Q: The target is an alpha/beta hydrolase from Propionibacteriaceae.

Target sequence: MRFADRVADYANVLAAQARSLVPRRTPPAAPWGRDQRVLLLPGVWENPRYLSGLADWLGEHGWSTRTVPRLNWNTFTLARSARIVAAELERLGAAEDPVLVVAHSKGGLIAKHVMADPAYGDLIAGCVAVSTPFEGSWLAGLFLPGFGVRNLRSRNAAIRALALQAEVNARIVSIYPRMDPHVPEGSRLAGAAANIEIDTTGHFRVLDHRDARAAILAGLDQLAG

Starting binder: DENFTPEEKAMIMQMAIYLALRALNREEGLSEEETLEQTRDFLEQLFTDEQIAEFFKELKAMQ

Predicted complex (target, then binder):
């Protein structure tokens, strides 16, 4: 196969993966500024609108939600992602009234980074993290055909450093499927407010599971109380 | 199996990432500058500085 043909094949696979995760655009969320406020954080290669179905579910249960459009496809480093998220949280008034986060995958690592770094202050009161690779690499969840995972190991230093920040784990509820091929290390978080395994499989499928949605609401209630 | 060198494999993947981000960003109305910023930051998580420099050199040459 020629060089250019291989490039095109891989580009099509990567673009198709991202498109399969993005729902049609939805109307703007309910007004912000009441109690029960949630910031939604997606995983890598997930557009912020990816979580719009979950946003609708949370709205039906009294939670107002917002996203972080500047994350785009969430391809930035954890440190840069944390700066982007912190800036949005300050714009939303979180410095005065910290908000809760519901996060998918890499989004949970970003939330923990903001919670653990004293330079940001107390912007996030707590996080419900779904399928977050606290002990692994968020990039392993992205299909990279023909690319060696050795670079992923060298980039795990940021995740390993974040894992040492265990005090904030008490403000995190970790929710995860029984089997997640994208997170072989699992998502159980030592010292978490709760670890909740859902009887389903799949890194993305868990978000739509009835029991996972109920666990998210229960986690938010626990962290708000 | 492929007969591409490791250098060629790295270039193939970097080009594929850039082209995928460009297509996705065009659909969202985002600029080429935003695409290049996203590409550089993502590549820095996956590739060496030498590989990335060669990618951007090659990208400029492909006018």
């Amino acid at each position: 196969m020629r060089f250019a043909d291989r490039v095109a094949d891989y580009a099509n696979v990567l673009a198709a993966q991202a498109r399969s995760l993005v729902p049609r655009r939805t109307p703007p969320a309910a007004p912000w500024g009441r109690d029960q406020r949630v910031l939604l954080l997606p995983g890598v290669w997930e557009n912020p609108r990816y979580l719009s179905g979950l946003a609708d579910w949370l709205g039906e249960h009294g939670w107002s939600t917002r996203t972080v459009p500047r994350l785009n496809w969430n391809t930035f480093t954890l440190a840069r992602s944390a700066r982007i998220v912190a800036a949005e949280l300050e714009r939303l008034g979180a410095a005065e009234d910290p908000v809760l986060v519901v996060a998918h995958s890499k989004g949970g690592l970003i939330a923990k980074h903001v919670m653990a770094d004293p330079a940001y202050g107390d912007l996030i009161a707590g996080c419900v993290a779904v399928s977050t690779p606290f002990e692994g690499s968020w990039l392993a969840g992205l299909f990279l055909p023909g690319f060696g995972v050795r670079n992923l190991r060298s980039r795990n230093a940021a995740i390993r450093a974040l894992a040492l920040q265990a005090e904030v784990n008490a403000r995190i509820v970790s929710i995860y499927p029984r089997m997640d091929p994208h997170v072989p290390e699992g998502s159980r978080l030592a010292g978490a407010a709760a670890n909740i395994e859902i009887d389903t499989t799949g890194h993305f499928r868990v978000l739509d599971h009835r029991d996972a949605r109920a666990a998210i609401l229960a986690g938010l209630d626990q962290l708000a109380g | 199996d492929e007969n591409f060198t490791p250098e060629e494999k790295a270039m193939i993947m970097q080009m594929a990432i850039y082209l995928a981000l460009r297509a996705l960003n065009r659909e969202e109305g985002l600029s080429e500058e935003e695409t290049l910023e996203q590409t550089r930051d993502f590549l820095e998580q996956l590739f060496t500085d030498e590989q990335i420099a060669e990618f951007f050199k090659e990208l400029k040459a492909m006018q």

A: All structures and outcomes here are inferred from computer predictions, not measured.

Q: Evaluate the binder substitution p.Glu44Gln: better, worse or equivalent?

A: Better, as predicted, so this mutant becomes the parent sequence. In the binder's second helix, Glu44 makes a backbone hydrogen bond to target Arg155, whereas Gln44 has no lasting contact. The contacts don't explain the gain.

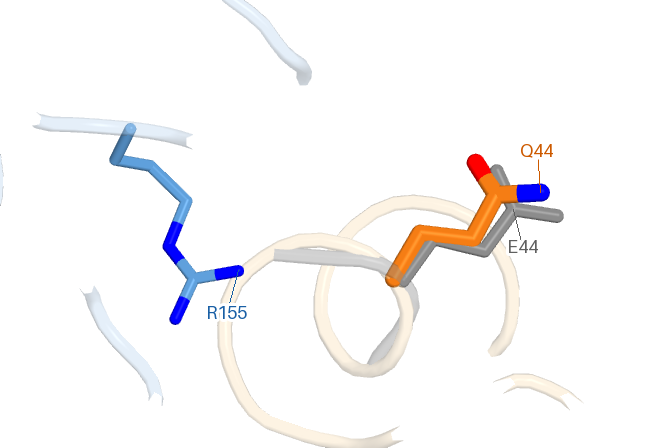
Binder p.Glu44Gln beside target Arg155, with the old side chain gray, the new one orange and target residues blue. Only one of the repeated predictions is pictured each time, with dashes for its possible hydrogen bonds; a bond that most other predictions lack is treated as absent in the text.

Q: With p.Glu27Tyr and p.Leu46His, does the binder become less sticky?

A: Yes, far less in the prediction, with no reliable placement on the target. Binder Glu27 loses the charge it needs to pair with target Arg19, and polar histidine replaces a leucine lying against target Leu139, Leu144 and Phe147. Either could be responsible.

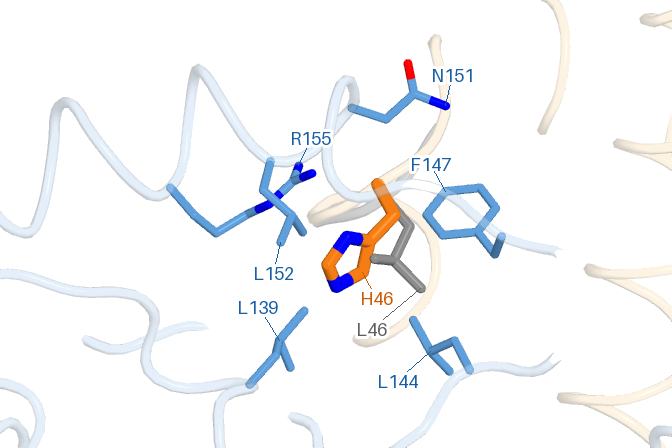
Binder p.Leu46His, overlaid on the parent's pose, near target Leu139, Leu144 and Phe147.

Q: Are p.Met11Tyr and p.Ala16Ile tolerated without loss of affinity?

A: No, predicted affinity falls steeply. In the first helix, position 11 gives up target Phe3. Ile16 keeps alanine's contacts with target Tyr10 and Ala11 and adds Val7 and Phe147, but binder Ile12 leaves target Arg6 and Val7. The added bulk may shift the helix.

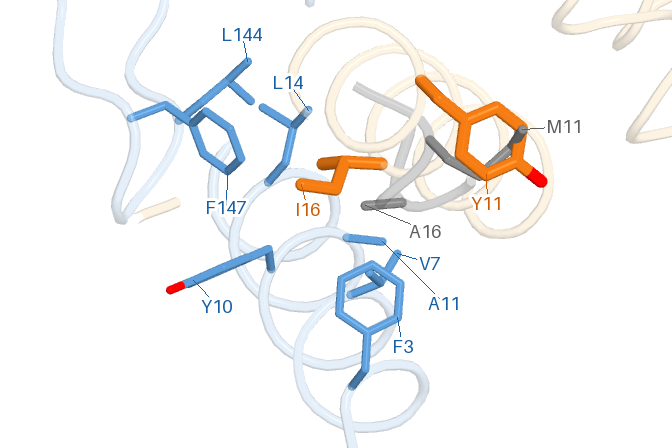
Binder p.Ala16Ile and p.Met11Tyr near target Phe3, Val7, Tyr10, Ala11 and Phe147.

Q: How does a mutant with p.Ile12Glu, p.Ala20Asp, p.Leu46Ile and p.Phe47Tyr compare?

A: It is predicted to bind far worse, and its position is uncertain. In the parent sequence, Ile12 meets target Phe3, Arg6, Val7 and Tyr10, while Ala20 meets target Ala11, Leu14 and Ala15. Acids probably suit this largely nonpolar surface poorly, though the changes at 46 and 47, both beside target Phe147, may contribute.

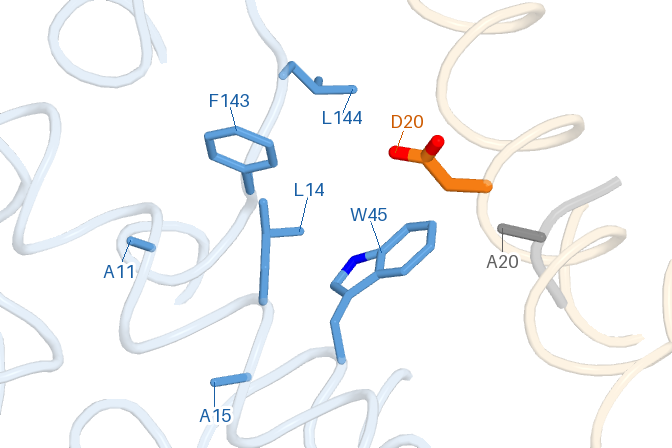
Binder p.Ala20Asp near target Ala11, Leu14 and Ala15.

Q: Does p.Glu8Leu make the binder less sticky?

A: Yes, far less, according to the model, which finds no dependable binding arrangement. Glu8, in the first helix, rests against target Phe3. Leucine would seem a reasonable partner for that ring, so the contact doesn't explain the loss.

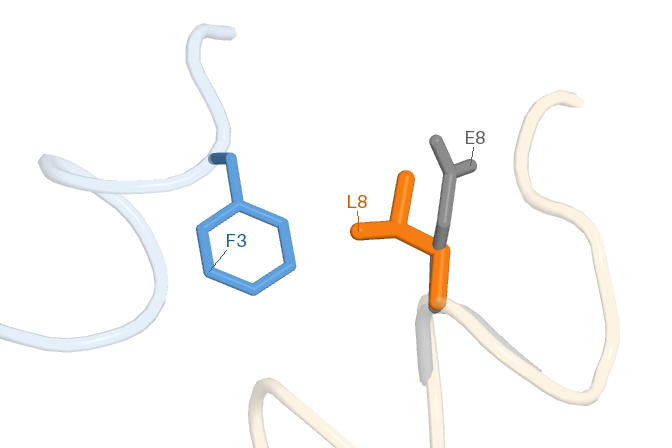
Binder p.Glu8Leu, overlaid on the parent's pose, beside target Phe3.

Q: Is p.Glu28Ala tolerated?

A: No, much of the predicted affinity is lost. Glu28, late in the first helix, forms a salt bridge with target Arg49 and leans on Trp73. Alanine does neither, and binder Leu24 also loses target Ala15. The long acidic side chain seems to secure this end of the helix.

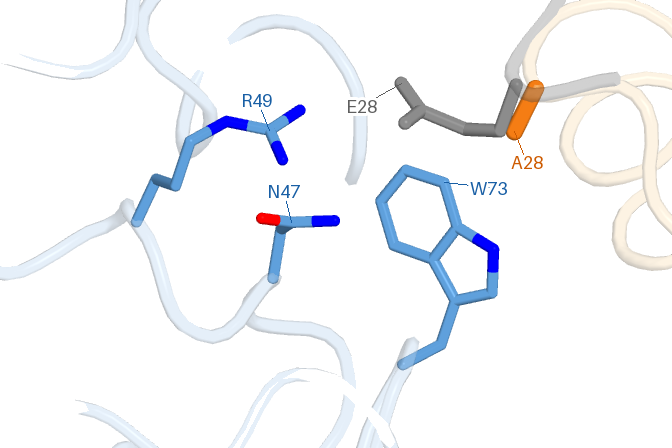
Binder p.Glu28Ala near target Asn47, Arg49 and Trp73.

Q: Evaluate p.Leu30Tyr, p.Glu34Asp, p.Glu37Ile and p.Gln38Glu together.

A: A better binder in the prediction, and the new parent sequence. Loop residue Tyr30 settles against target Asn72, which leucine only grazes, and Asp34 comes just within reach of target Arg70 and Asn72. Ile37 trades a salt bridge with target Arg80 for close contact with both Phe76 and Arg80. Glu38 keeps glutamine's contact with target Phe76 and adds hydrogen bonds to Asn72 and the Trp73 backbone. A closer fit to this target loop may explain the gain, but no substitution can be credited alone.

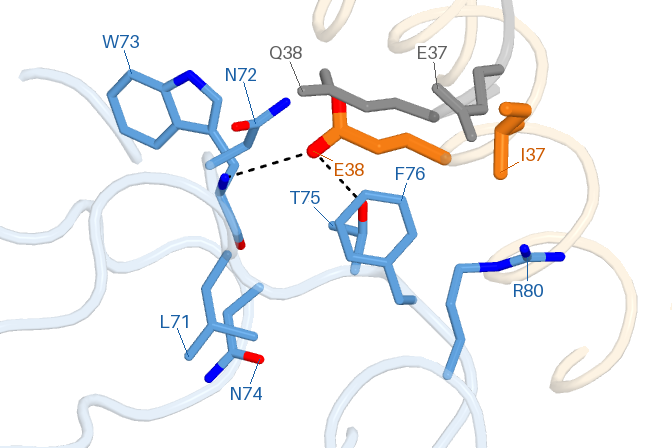
Binder p.Gln38Glu and p.Glu37Ile near target Asn72, Trp73, Phe76 and Arg80.

Q: Is the binder less sticky with p.Met11Asp, p.Ala16Tyr, p.Ala20Leu and p.Gln45Met?

A: Yes, it is modelled as far less sticky. Asp11 loses target Phe3. Tyr16 leaves target Tyr10 and Ala11 for Leu144, and Leu20 keeps target Trp45 but loses Ala11 and Ala15. Met45, like glutamine, touches target Trp138 and Leu139. Large residues replacing the alanines may push the first helix out of place.

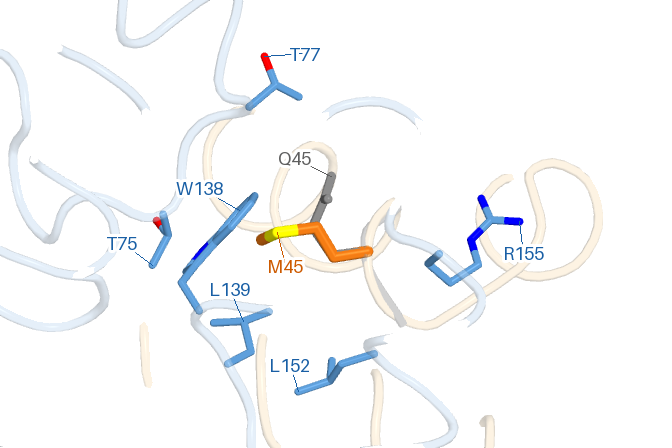
Binder p.Gln45Met near target Trp138 and Leu139.

Q: Does affinity survive p.Ala16Met with p.Asp41Trp?

A: No, predicted affinity drops sharply and the docking is unreliable. Methionine may crowd target Tyr10 and Ala11. In the second helix, tryptophan cannot reproduce Asp41's salt bridge with target Arg80, and probably disrupts its hydrogen bond to the Thr77 backbone.

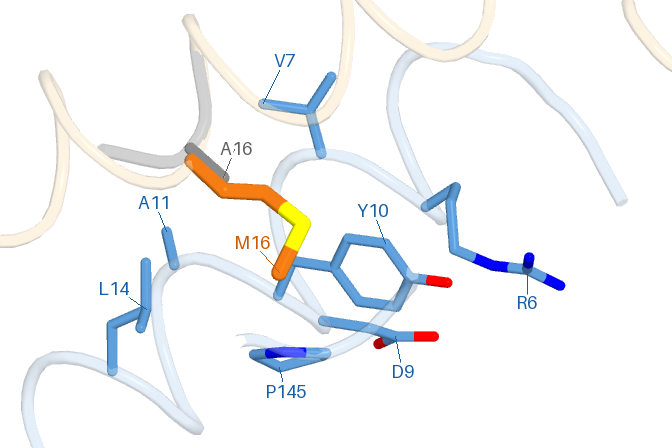
Binder p.Ala16Met, overlaid on the parent's pose, near target Tyr10 and Ala11.

Q: Better, worse or equivalent: p.Asp1Gln, p.Tyr30Asp, p.Asp41Glu and p.Phe42Ile?

A: Far worse by prediction, with no trustworthy pose. The mutant removes the charge pairing binder Asp1 with target Arg6, removes the ring beside target Asn72, and lengthens the acid facing target Arg80. It also replaces Phe42, which nestles among target Val44, Trp45, Thr75, Leu139 and Leu142. These effects cannot be separated.

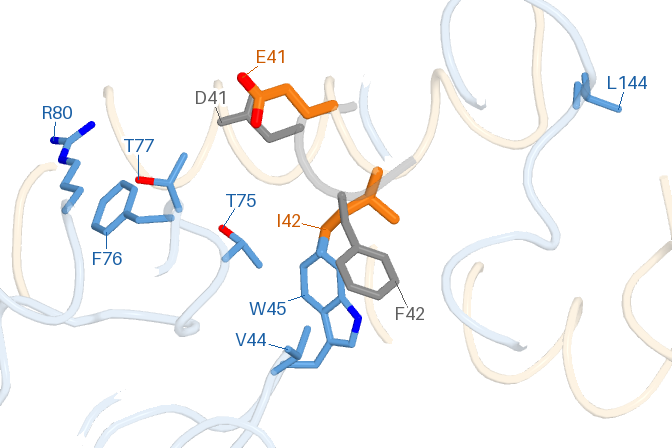
Binder p.Phe42Ile and p.Asp41Glu near target Val44, Trp45, Thr75 and Arg80.

Q: Do p.Ala16Ser, p.Ile37Pro, p.Glu38Gln and p.Asp41Asn reduce stickiness?

A: Yes, greatly, in a prediction that leaves the binder's placement unresolved. Proline may distort the second helix beside target Phe76. The amides at 38 and 41 remove charges facing target Asn72 and Arg80, and serine adds polarity beside target Tyr10. Any of these could matter.

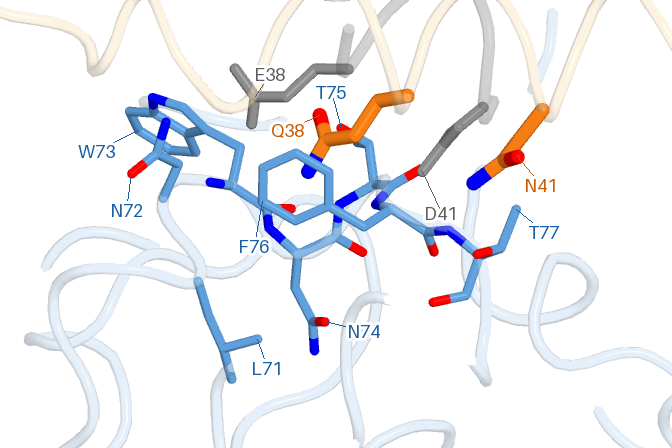
Binder p.Glu38Gln and p.Asp41Asn, overlaid on the parent's pose, near target Asn72, Phe76 and Thr77.

Q: Are p.Phe42Arg and p.Leu46Phe tolerated?

A: No, the expected loss of affinity is large, and no convincing complex emerges. Arginine brings charge to the mostly nonpolar site around target Val44 and Trp45. Phenylalanine at 46 may also be too bulky among target Leu139, Leu144, Phe147 and Leu152.

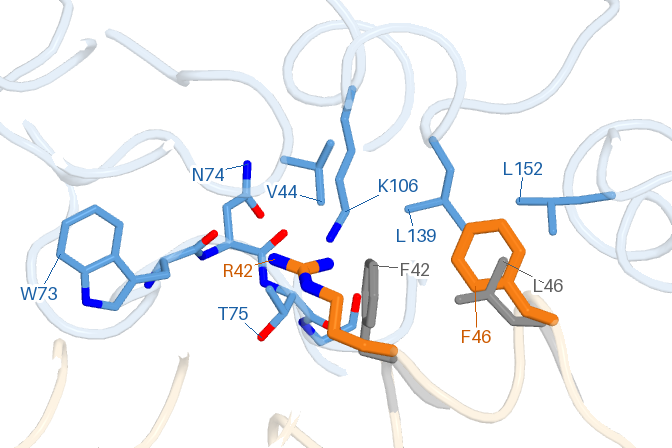
Binder p.Phe42Arg and p.Leu46Phe, overlaid on the parent's pose, near target Val44, Thr75, Leu139 and Leu152.

Q: Evaluate p.Phe42Tyr with p.Gln51Glu.

A: Predicted to bind better, so both join the parent sequence. Tyr42 gives up target Leu139 and Leu142 but keeps Val44, Trp45 and the backbone hydrogen bond with Thr75, and it adds a hydrogen bond to Trp45. In the third helix, Glu51 brushes target Arg150, where glutamine has no lasting contact. Keeping a ring while adding a hydroxyl is a plausible benefit, although Glu51 may help too.

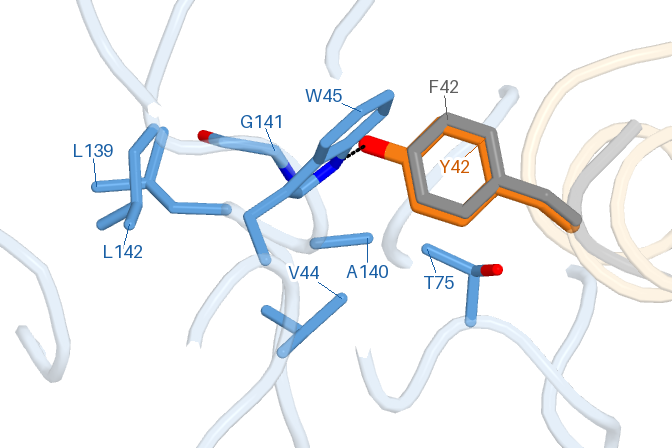
Binder p.Phe42Tyr near target Val44, Trp45 and Thr75.

Q: With p.Ile17Leu and p.Ile37Glu, is the binder less sticky?

A: Yes, computed binding is far weaker. Leu17 lies against target Leu14 and Phe147, where isoleucine only skims Leu14. Glu37 regains the salt bridge with target Arg80 but loses Phe76. Binder Glu28 and Tyr30 also leave target Trp73, and binder Asp34 loses a hydrogen bond to target Asn72. A looser hold on that loop may outweigh the new contacts.

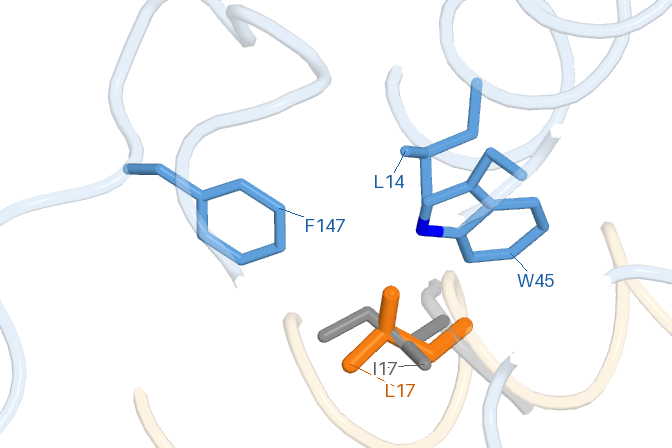
Binder p.Ile17Leu near target Leu14, Trp45 and Phe147.

Q: Can the binder take p.Ile12Thr, p.Ala20Gly, p.Glu38Arg and p.Leu46Gly without losing affinity?

A: No, predicted affinity collapses, and the pose is doubtful. Thr12 offers less nonpolar surface to target Phe3, Val7 and Tyr10, and Arg38 reverses the charge beside target Asn72. Glycines can destabilize helices, which may matter even at 46, where leucine by now makes only glancing contact with the target.

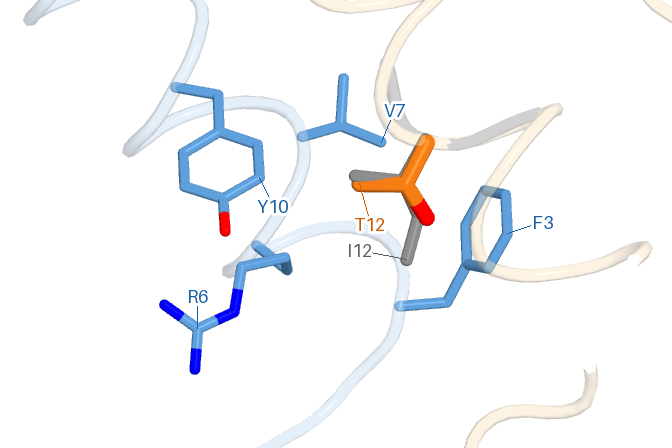
Binder p.Ile12Thr, overlaid on the parent's pose, near target Phe3, Arg6, Val7 and Tyr10.

Q: Is p.Leu21Phe better, worse or equivalent?

A: Worse, as modelled. Leu21, in the first helix, touches target Trp45. Phenylalanine reaches Trp73 and Thr75 as well, but neighbouring binder Ala20 loses target Ala11. The larger ring may nudge the helix away from its seat.

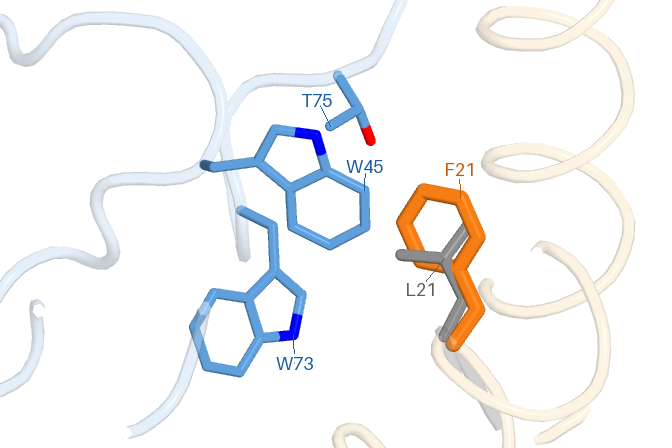
Binder p.Leu21Phe near target Trp45, Trp73 and Thr75.

Q: Which design is best overall?

A: The mutant carrying p.Leu30Tyr, p.Glu34Asp, p.Glu37Ile, p.Gln38Glu, p.Phe42Tyr, p.Glu44Gln and p.Gln51Glu. It is predicted to bind far better than the starting design, with a confidently modelled interface.

Final sequence: DENFTPEEKAMIMQMAIYLALRALNREEGYSEEDTLIETRDYLQQLFTDEEIAEFFKELKAMQ

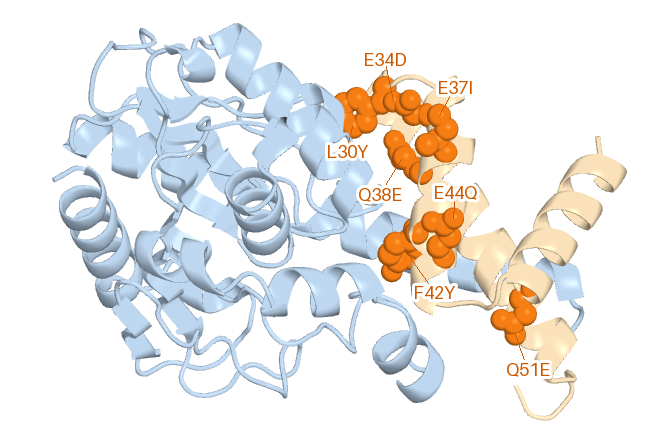
The final complex, with the target pale blue, the binder pale orange and side chains that differ from the start as orange spheres.

Q: What does this target want from a binder?

A: The predictions favor a snug, nonpolar first helix along the target surface from Phe3 to Ala18 and beside Trp45. That means binder Met11, Ile12, Leu21 and Leu24, with small alanines at 16 and 20. They also favor acids at binder positions 1, 27, 28 and 41, facing target Arg6, Arg19, Arg49 and Arg80 respectively. Of those acids, only Glu28 is tested alone.

Along the target loop from Asn72 to Thr77, the favored combination is binder Tyr30, hydrogen-bonding Asp34 and Glu38, and nonpolar Ile37. Binder Tyr42 supplies a ring and a hydrogen bond beside target Trp45.

The predictions argue against removing the acid at 28, placing leucine at 8 or enlarging Leu21 to phenylalanine. More tentatively, since these changes come in groups, they disfavor bulk at 16 and 20, charge at 12, 20 and 42, and proline or glycine within the helices. Extra contacts alone do not guarantee better predicted binding.